# Nanobody variants against BolA

The target was the BolA protein from Pseudomonadota.

Target sequence: MGMKDAIAAKLTAGLSPTHLSVTDESDRHIGHSGWREGGETHFRVDITSPAFAGKSRIERHRMVNALLAEEFARGMHALAVTARAPGE

Starting nanobody, numbered sequentially along the chain: EVQLLESGGGEVQPGGSLRLSCAASGFTVSDDIMSWYRQAPGKQREWVSIIWPSGSTSYAESVKGRFTISRDNAKNTLYLQMSSLRAEDTAVYYCARFTIIPVAEFVFRPDYYWGQGTLVTVKP

Predicted complex (target, then binder):
């Protein structure tokens, strides 16, 4: 399972999103710090989940980052996150 | 001050077993994400295993079924039990504590504290 698919599966299982977009942005960072051959080092997540209702932006980021700790350990160098509750 | 001290490395025959220890100070091992990494000569450091504060664990595919990460909260110590060791497991093994930190408003990266490493040599 590639890292993009693993990110999507973990966020789906952990947060039951109503919208989820996971983008591998590694090609935009070729040659930058953290880049490696084969890509999968830089990702963008846009996620809408009822689990975020009543949560601050900091709490929402912590929830996402905690679910993806393995991906960071495996070599994800950067993650961009936009986290919304439904109706935002 | 955060400190991590690995021990338990040494020489072992193929198929053998070894337990690595990582004594921690300056923080509580059960409060943070803890991991093991290894670096073979001439290669990049690679992830081996992770344990979350909840006690959940995960492993790199190359070590699944052979290595077990654990901790002893009373001793504030992280362990890596290695079995069925192979020549390709020869490396310096590093204990690591890591957190995920913001580097911009919506962008996050890992930040690591490393131990000194302990050498594991699996004889050919």
């Amino acid at each position: 399972m590639g890292m993009k698919d693993a990110i999507a599966a973990k966020l789906t299982a952990g947060l039951s999103p109503t919208h989820l977009s996971v983008t591998d942005e590694s090609d935009r960072h070729i040659g930058h710090s953290g880049w490696r051959e084969g890509g999968e080092t830089h990702f963008r997540v846009d996620i809408t989940s009822p689990a975020f209702a009543g949560k601050s932006r900091i709490e929402r980021h912590r929830m996402v980052n905690a679910l993806l700790a393995e991906e960071f350990a495996r070599g994800m160098h950067a993650l961009a996150v936009t986290a919304r509750a439904p109706g935002e | 001050e955060v400190q991590l001290l690995e021990s338990g490395g040494g020489e072992v025959q193929p198929g053998g077993s070894l337990r690595l220890s990582c004594a921690a100070s300056g923080f509580t091992v059960s409060d943070d994400i803890m991991s093991w990494y290894r670096q073979a000569p001439g290669k990049q450091r690679e992830w081996v295993s992770i344990i979350w504060p909840s006690g959940s664990t995960s492993y790199a595919e190359s070590v699944k079924g052979r290595f077990t990460i654990s901790r002893d909260n009373a001793k504030n110590t992280l362990y890596l039990q290695m079995s069925s060791l192979r020549a390709e497991d020869t490396a310096v093994y590093y204990c690591a504590r890591f957190t995920i930190i913001p580097v911009a408003e919506f962008v996050f990266r890992p930040d690591y504290y490393w131990g000194q490493g302990t050498l594991v040599t699996v004889k050919p």

All structures and outcomes here were predicted computationally, and none has been tested experimentally.

## CDR3 along the target's strand and helices

The first mutant, Phe106Trp in CDR3, had much lower predicted affinity than the start. Phe106 had rested against the target's Arg57 and His61 and made a backbone hydrogen bond to its Val81. With tryptophan, no reliable complex emerged, perhaps because the larger ring did not fit.

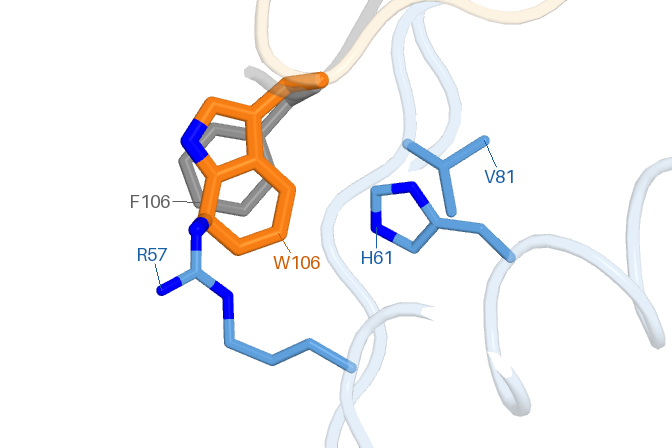
Phe106Trp near Arg57, His61 and Val81, with the old side chain gray, the new one orange and target residues blue. Only one of the repeated predictions is pictured each time, with dashes for its possible hydrogen bonds; the description keeps to bonds found in a majority of the models.

Asp32Tyr + Phe106Asp was expected to help greatly and became the running best. Asp106 kept the backbone bond and added a salt bridge to target Arg57 and a hydrogen bond to His61. Position 32, in CDR1, had no lasting contact either way, so 106 was the likelier contributor, though the swaps were not separated.

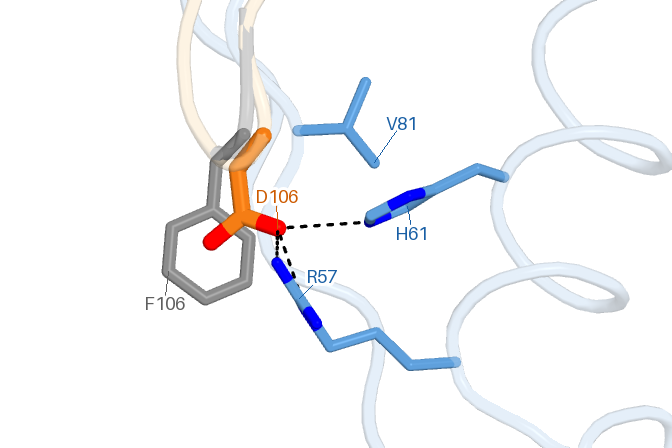
Phe106Asp with target Arg57, His61 and Val81.

Ile100Leu in CDR3 made binding far less likely, by the model. Isoleucine had touched the target's helical Asn65, Ala69 and Phe72. Leucine missed Ala69, and the binder's Phe98 and Phe108 also lost some packing. Moving a single branch point apparently unsettled the neighbouring side chains.

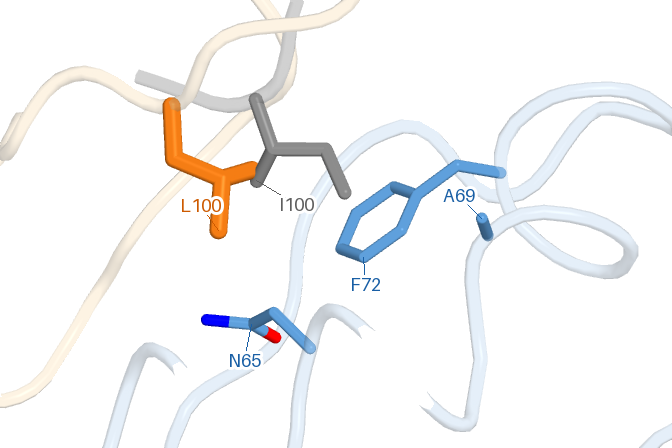
Ile100Leu beside target Asn65, Ala69 and Phe72.

With Pro53Glu + Asp106Leu, predicted affinity fell sharply. Leucine kept the backbone bond to target Val81 but gave up aspartate's contacts with Arg57 and His61. Position 53 in CDR2 had no stable contact before or after, although removing a proline could have loosened that loop.

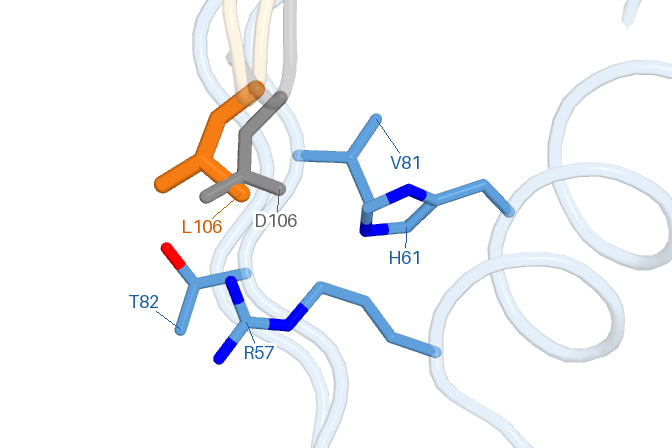
Asp106Leu with target Arg57, His61, Val81 and Thr82.

Phe98Ile + Phe108Asn, both in CDR3, was expected to hurt badly. Phe98 had covered target Ala69, Phe72 and Ala73, whereas isoleucine reached only Ala73. Asn108 gained hydrogen bonds to target His61 and Asn65 but lost the ring's packing against His61 and Val81. The new polar contacts seemed a poor exchange for two aromatic surfaces.

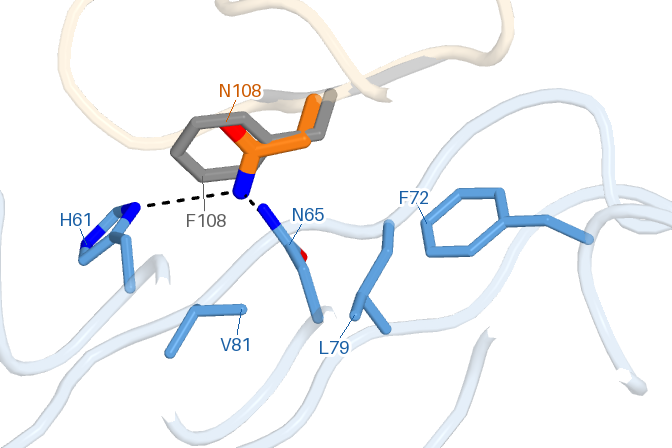
Phe108Asn among target His61, Asn65, Leu79 and Val81.

The CDR3 swap Pro110Thr gave a much lower predicted affinity. Proline had lain against target Phe72 and the loop residue His77. Threonine retained only Phe72, and binder Ile100 slipped off target Ala69. The proline ring probably both filled space and held the loop in shape.

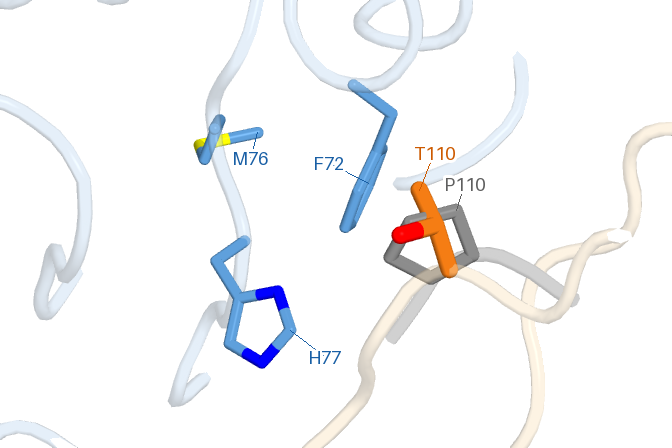
Pro110Thr near target Phe72, Met76 and His77.

By the model, Asp106Leu + Arg109Lys was far less likely to bind. Leucine again lost the polar contacts at 106. Further along CDR3, Arg109 had leaned on target His77 and Ala78, while the shorter lysine touched only Ala78. Either loss could have mattered.

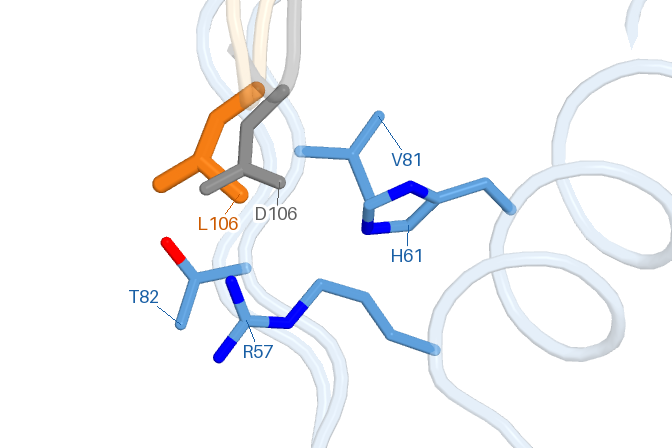
Asp106Leu beside target Arg57, His61 and Val81.

Glu105Gln + Pro110Leu was expected to do substantial harm. It removed both a CDR3 salt bridge to target Arg57 and the proline that met target Phe72 and His77. The nanobody could not be placed with confidence, leaving no new contacts to interpret.

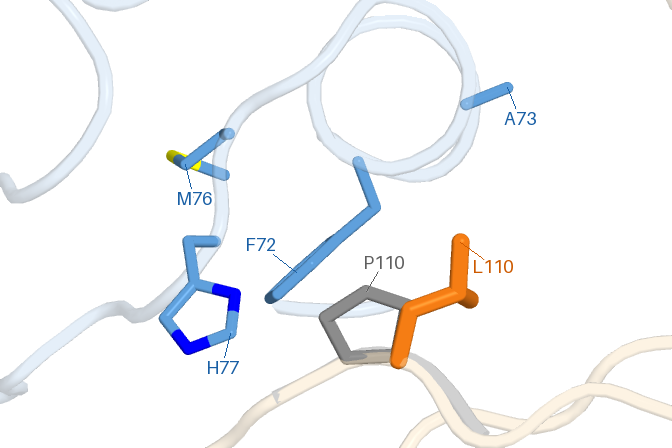
Pro110Leu with target Phe72, Ala73, Met76 and His77.

## CDR2 position 58 and the CDR3 strand pairing

For Ser58Gly + Val107Phe, predicted affinity was far lower. Ser58 in CDR2 had hydrogen-bonded to target Glu70, and Val107 had sat against Ala80 on the target's strand. Glycine lacks the hydroxyl and phenylalanine may have crowded the strand, but without a dependable pose both explanations remained guesses.

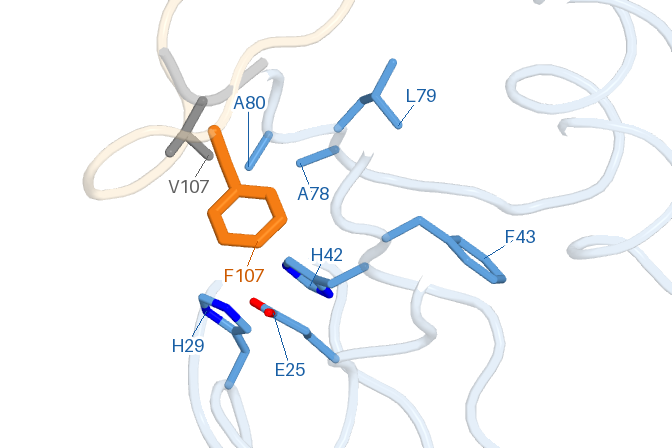
Val107Phe near target His42, Phe43, Ala78 and Ala80.

Ser58Asn + Asp106Leu also lowered predicted affinity greatly. Asn58 preserved the hydrogen bond to target Glu70 and added packing there, while Leu106 kept only its backbone bond. Leucine was now common to three poor mutants, making it the main suspect.

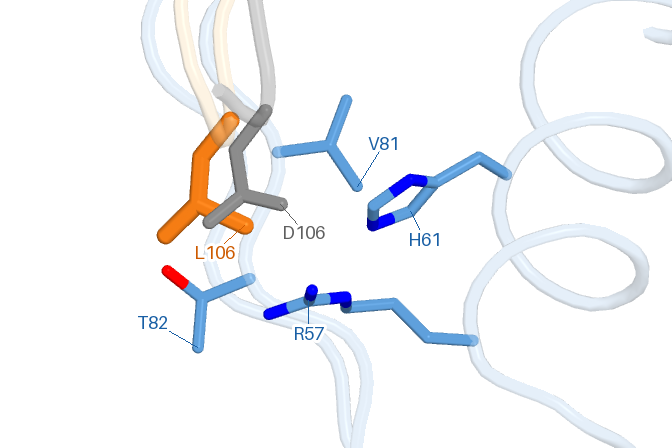
Asp106Leu alongside target Arg57, His61, Val81 and Thr82.

Asp106Ala + Tyr112Phe had higher predicted affinity and became the running best. Like leucine, alanine kept only the backbone bond to target Val81, and Phe112 in CDR3 lost tyrosine's hydrogen bond to the backbone of target Phe72. These losses did not explain the gain, and neither swap could be credited alone. Still, the salt bridge was evidently dispensable, suggesting that small size mattered more than charge at 106.

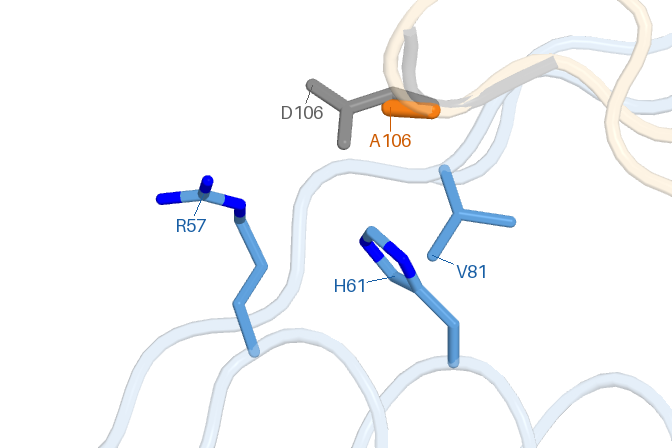
Asp106Ala with target Arg57, His61 and Val81.

On that background, Ser58Asn + Arg109Lys left predicted affinity about the same. Asn58 still bonded to target Glu70, and Lys109 kept arginine's packing against target His77 and Ala78 while adding a hydrogen bond to His77. Their tolerance here pointed further to Leu106 as the earlier problem.

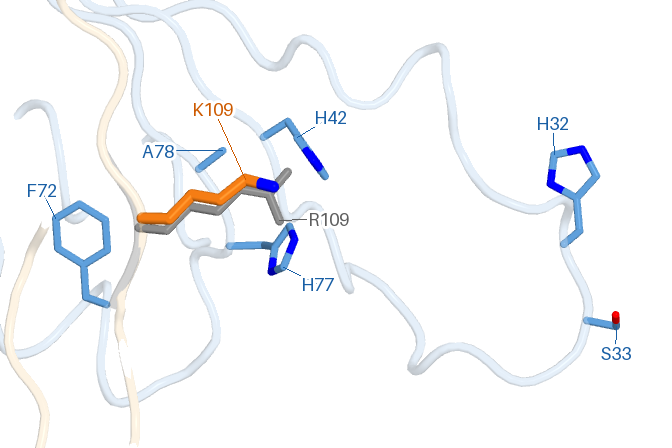
Arg109Lys near target His32, Ser33, His77 and Ala78.

Val107Glu was expected neither to help nor to hurt. Glutamate touched target Ala80 as valine had, although binder Arg109 lost contact with target His77. Glutamate's methylene groups could presumably supply the modest packing needed there.

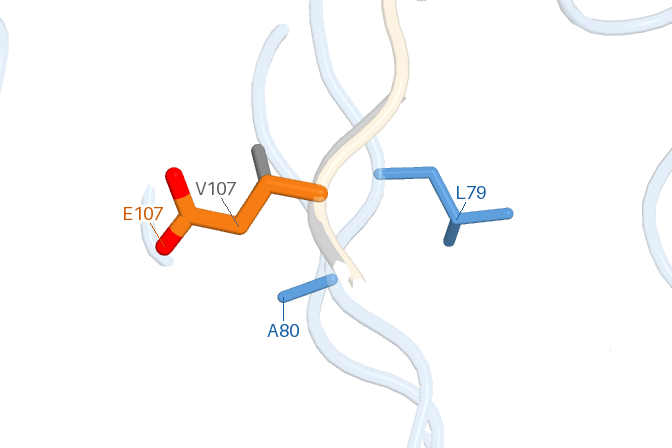
Val107Glu beside target Leu79 and Ala80.

Ala106Ser was about as likely to bind as the running best, by the model. Both residues made only the backbone bond to target Val81, consistent with a position that suited small side chains whether polar or not. Alanine was retained.

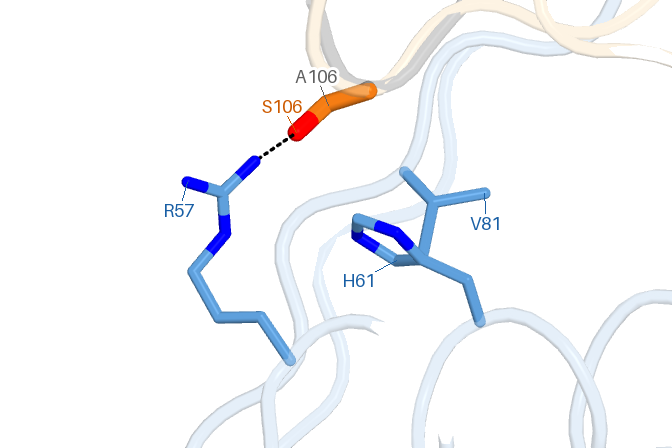
Ala106Ser with target Arg57, His61 and Val81.

Phe108Gln brought a large drop in predicted affinity. Glutamine kept the backbone bond to target Leu79 and hydrogen-bonded to His61, but the ring's packing against His61, Asn65 and Val81 disappeared. This single swap suggested that the space between the target's helix and strand needed a broad nonpolar group, in keeping with the earlier asparagine mutant.

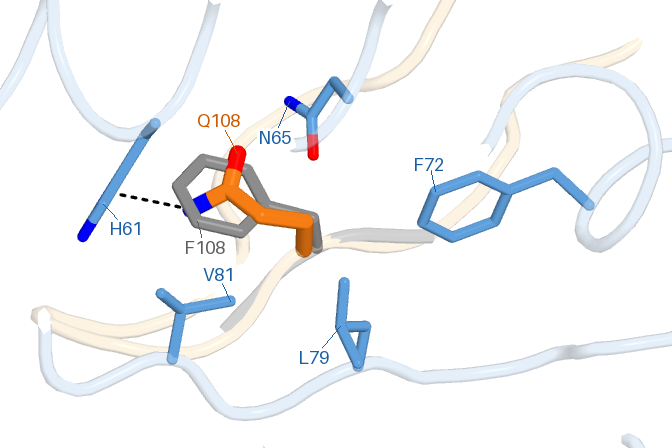
Phe108Gln among target His61, Asn65, Leu79 and Val81.

## CDR1 and CDR2 around target Ala69

Ile33Tyr in CDR1 was expected to help and became the running best. Isoleucine had only grazed target Ala69, whereas tyrosine packed against it. In CDR2, Ile50 also gained contact with that alanine, and Trp52 formed a hydrogen bond to the backbone of target Ala66. Alanine leaves a helix surface fairly flat, and the ring may have seated both loops better there.

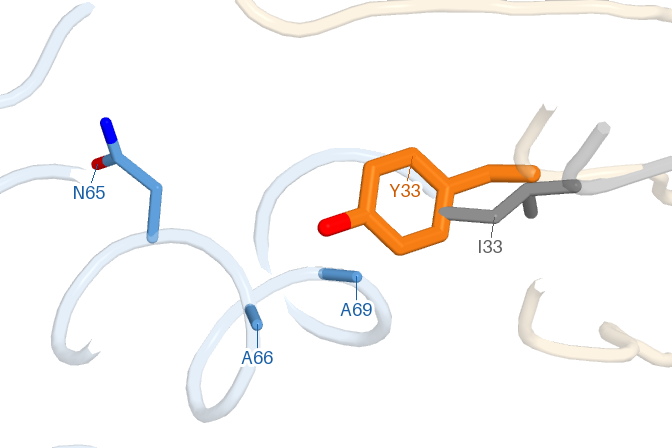
Ile33Tyr near target Asn65, Ala66 and Ala69.

Tyr33Leu + Ala106Leu made binding much less likely, by the model. Leu33 still touched target Ala69 and Leu106 kept its backbone bond, but binder Trp52 lost its bond to target Ala66, and binder Phe98 left target Phe72. The result matched the other Leu106 mutants, though losing the tyrosine may have contributed.

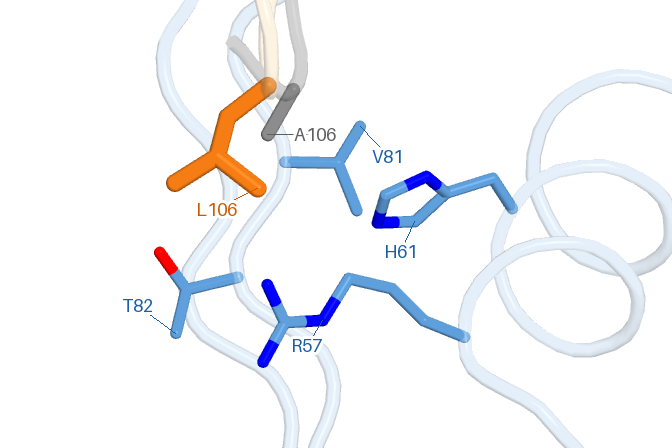
Ala106Leu with target Arg57, His61, Val81 and Thr82.

With Trp52His in CDR2, predicted affinity was essentially unchanged, and tryptophan stayed. The smaller histidine only brushed target Ala66 and Ala69, where tryptophan had made a hydrogen bond and a packing contact, respectively. Those contacts therefore seemed to contribute little.

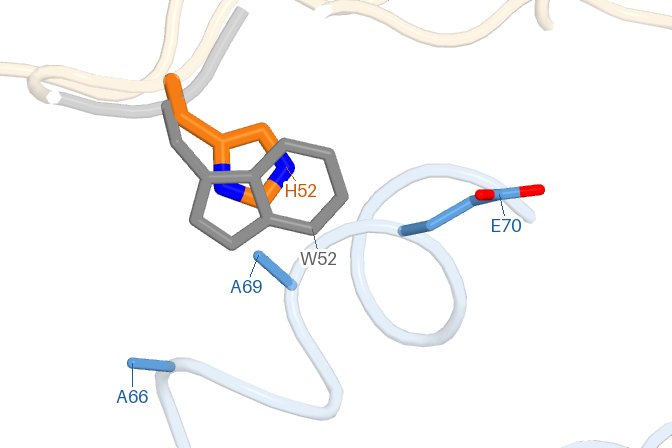
Trp52His beside target Ala66, Ala69 and Glu70.

## The whole interface

The best design overall carried Asp32Tyr + Ile33Tyr + Phe106Ala + Tyr112Phe, and its predicted affinity was far higher than that of the start.

Final sequence: EVQLLESGGGEVQPGGSLRLSCAASGFTVSDYYMSWYRQAPGKQREWVSIIWPSGSTSYAESVKGRFTISRDNAKNTLYLQMSSLRAEDTAVYYCARFTIIPVAEAVFRPDFYWGQGTLVTVKP

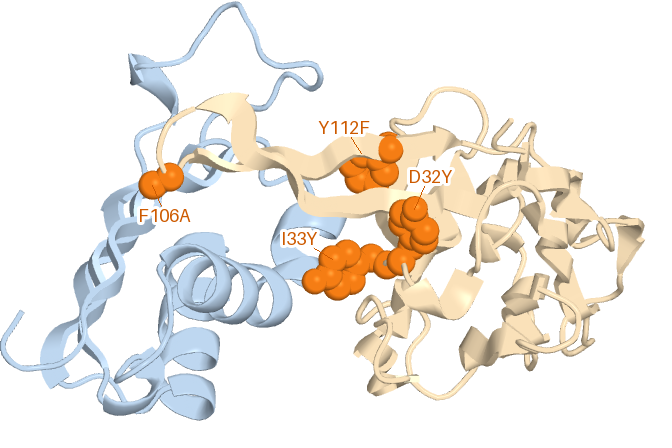
The final complex, with the target pale blue, the binder pale orange and side chains that differ from the start as orange spheres.

The predictions favored a binder that paired its CDR3 backbone, at 106 and 108, with target Val81 and Leu79 and laid nonpolar side chains over the adjoining helical surface. Single swaps supported an aromatic ring at 108, isoleucine at 100, proline at 110 and tyrosine at 33. Binder Phe98 extended this patch but was never changed alone. The framework's Tyr37 and Trp47 met target Ala73, and its Arg45 and Trp114 met target Trp35, all untested.

At binder position 106, the model preferred a small residue such as alanine or serine, with aspartate also accommodated. It tolerated His52, Glu107, and Asn58 together with Lys109. It disfavored bulk at 106, leucine at 100, loss of Pro110 and polar amides in place of Phe108, even when those amides added hydrogen bonds.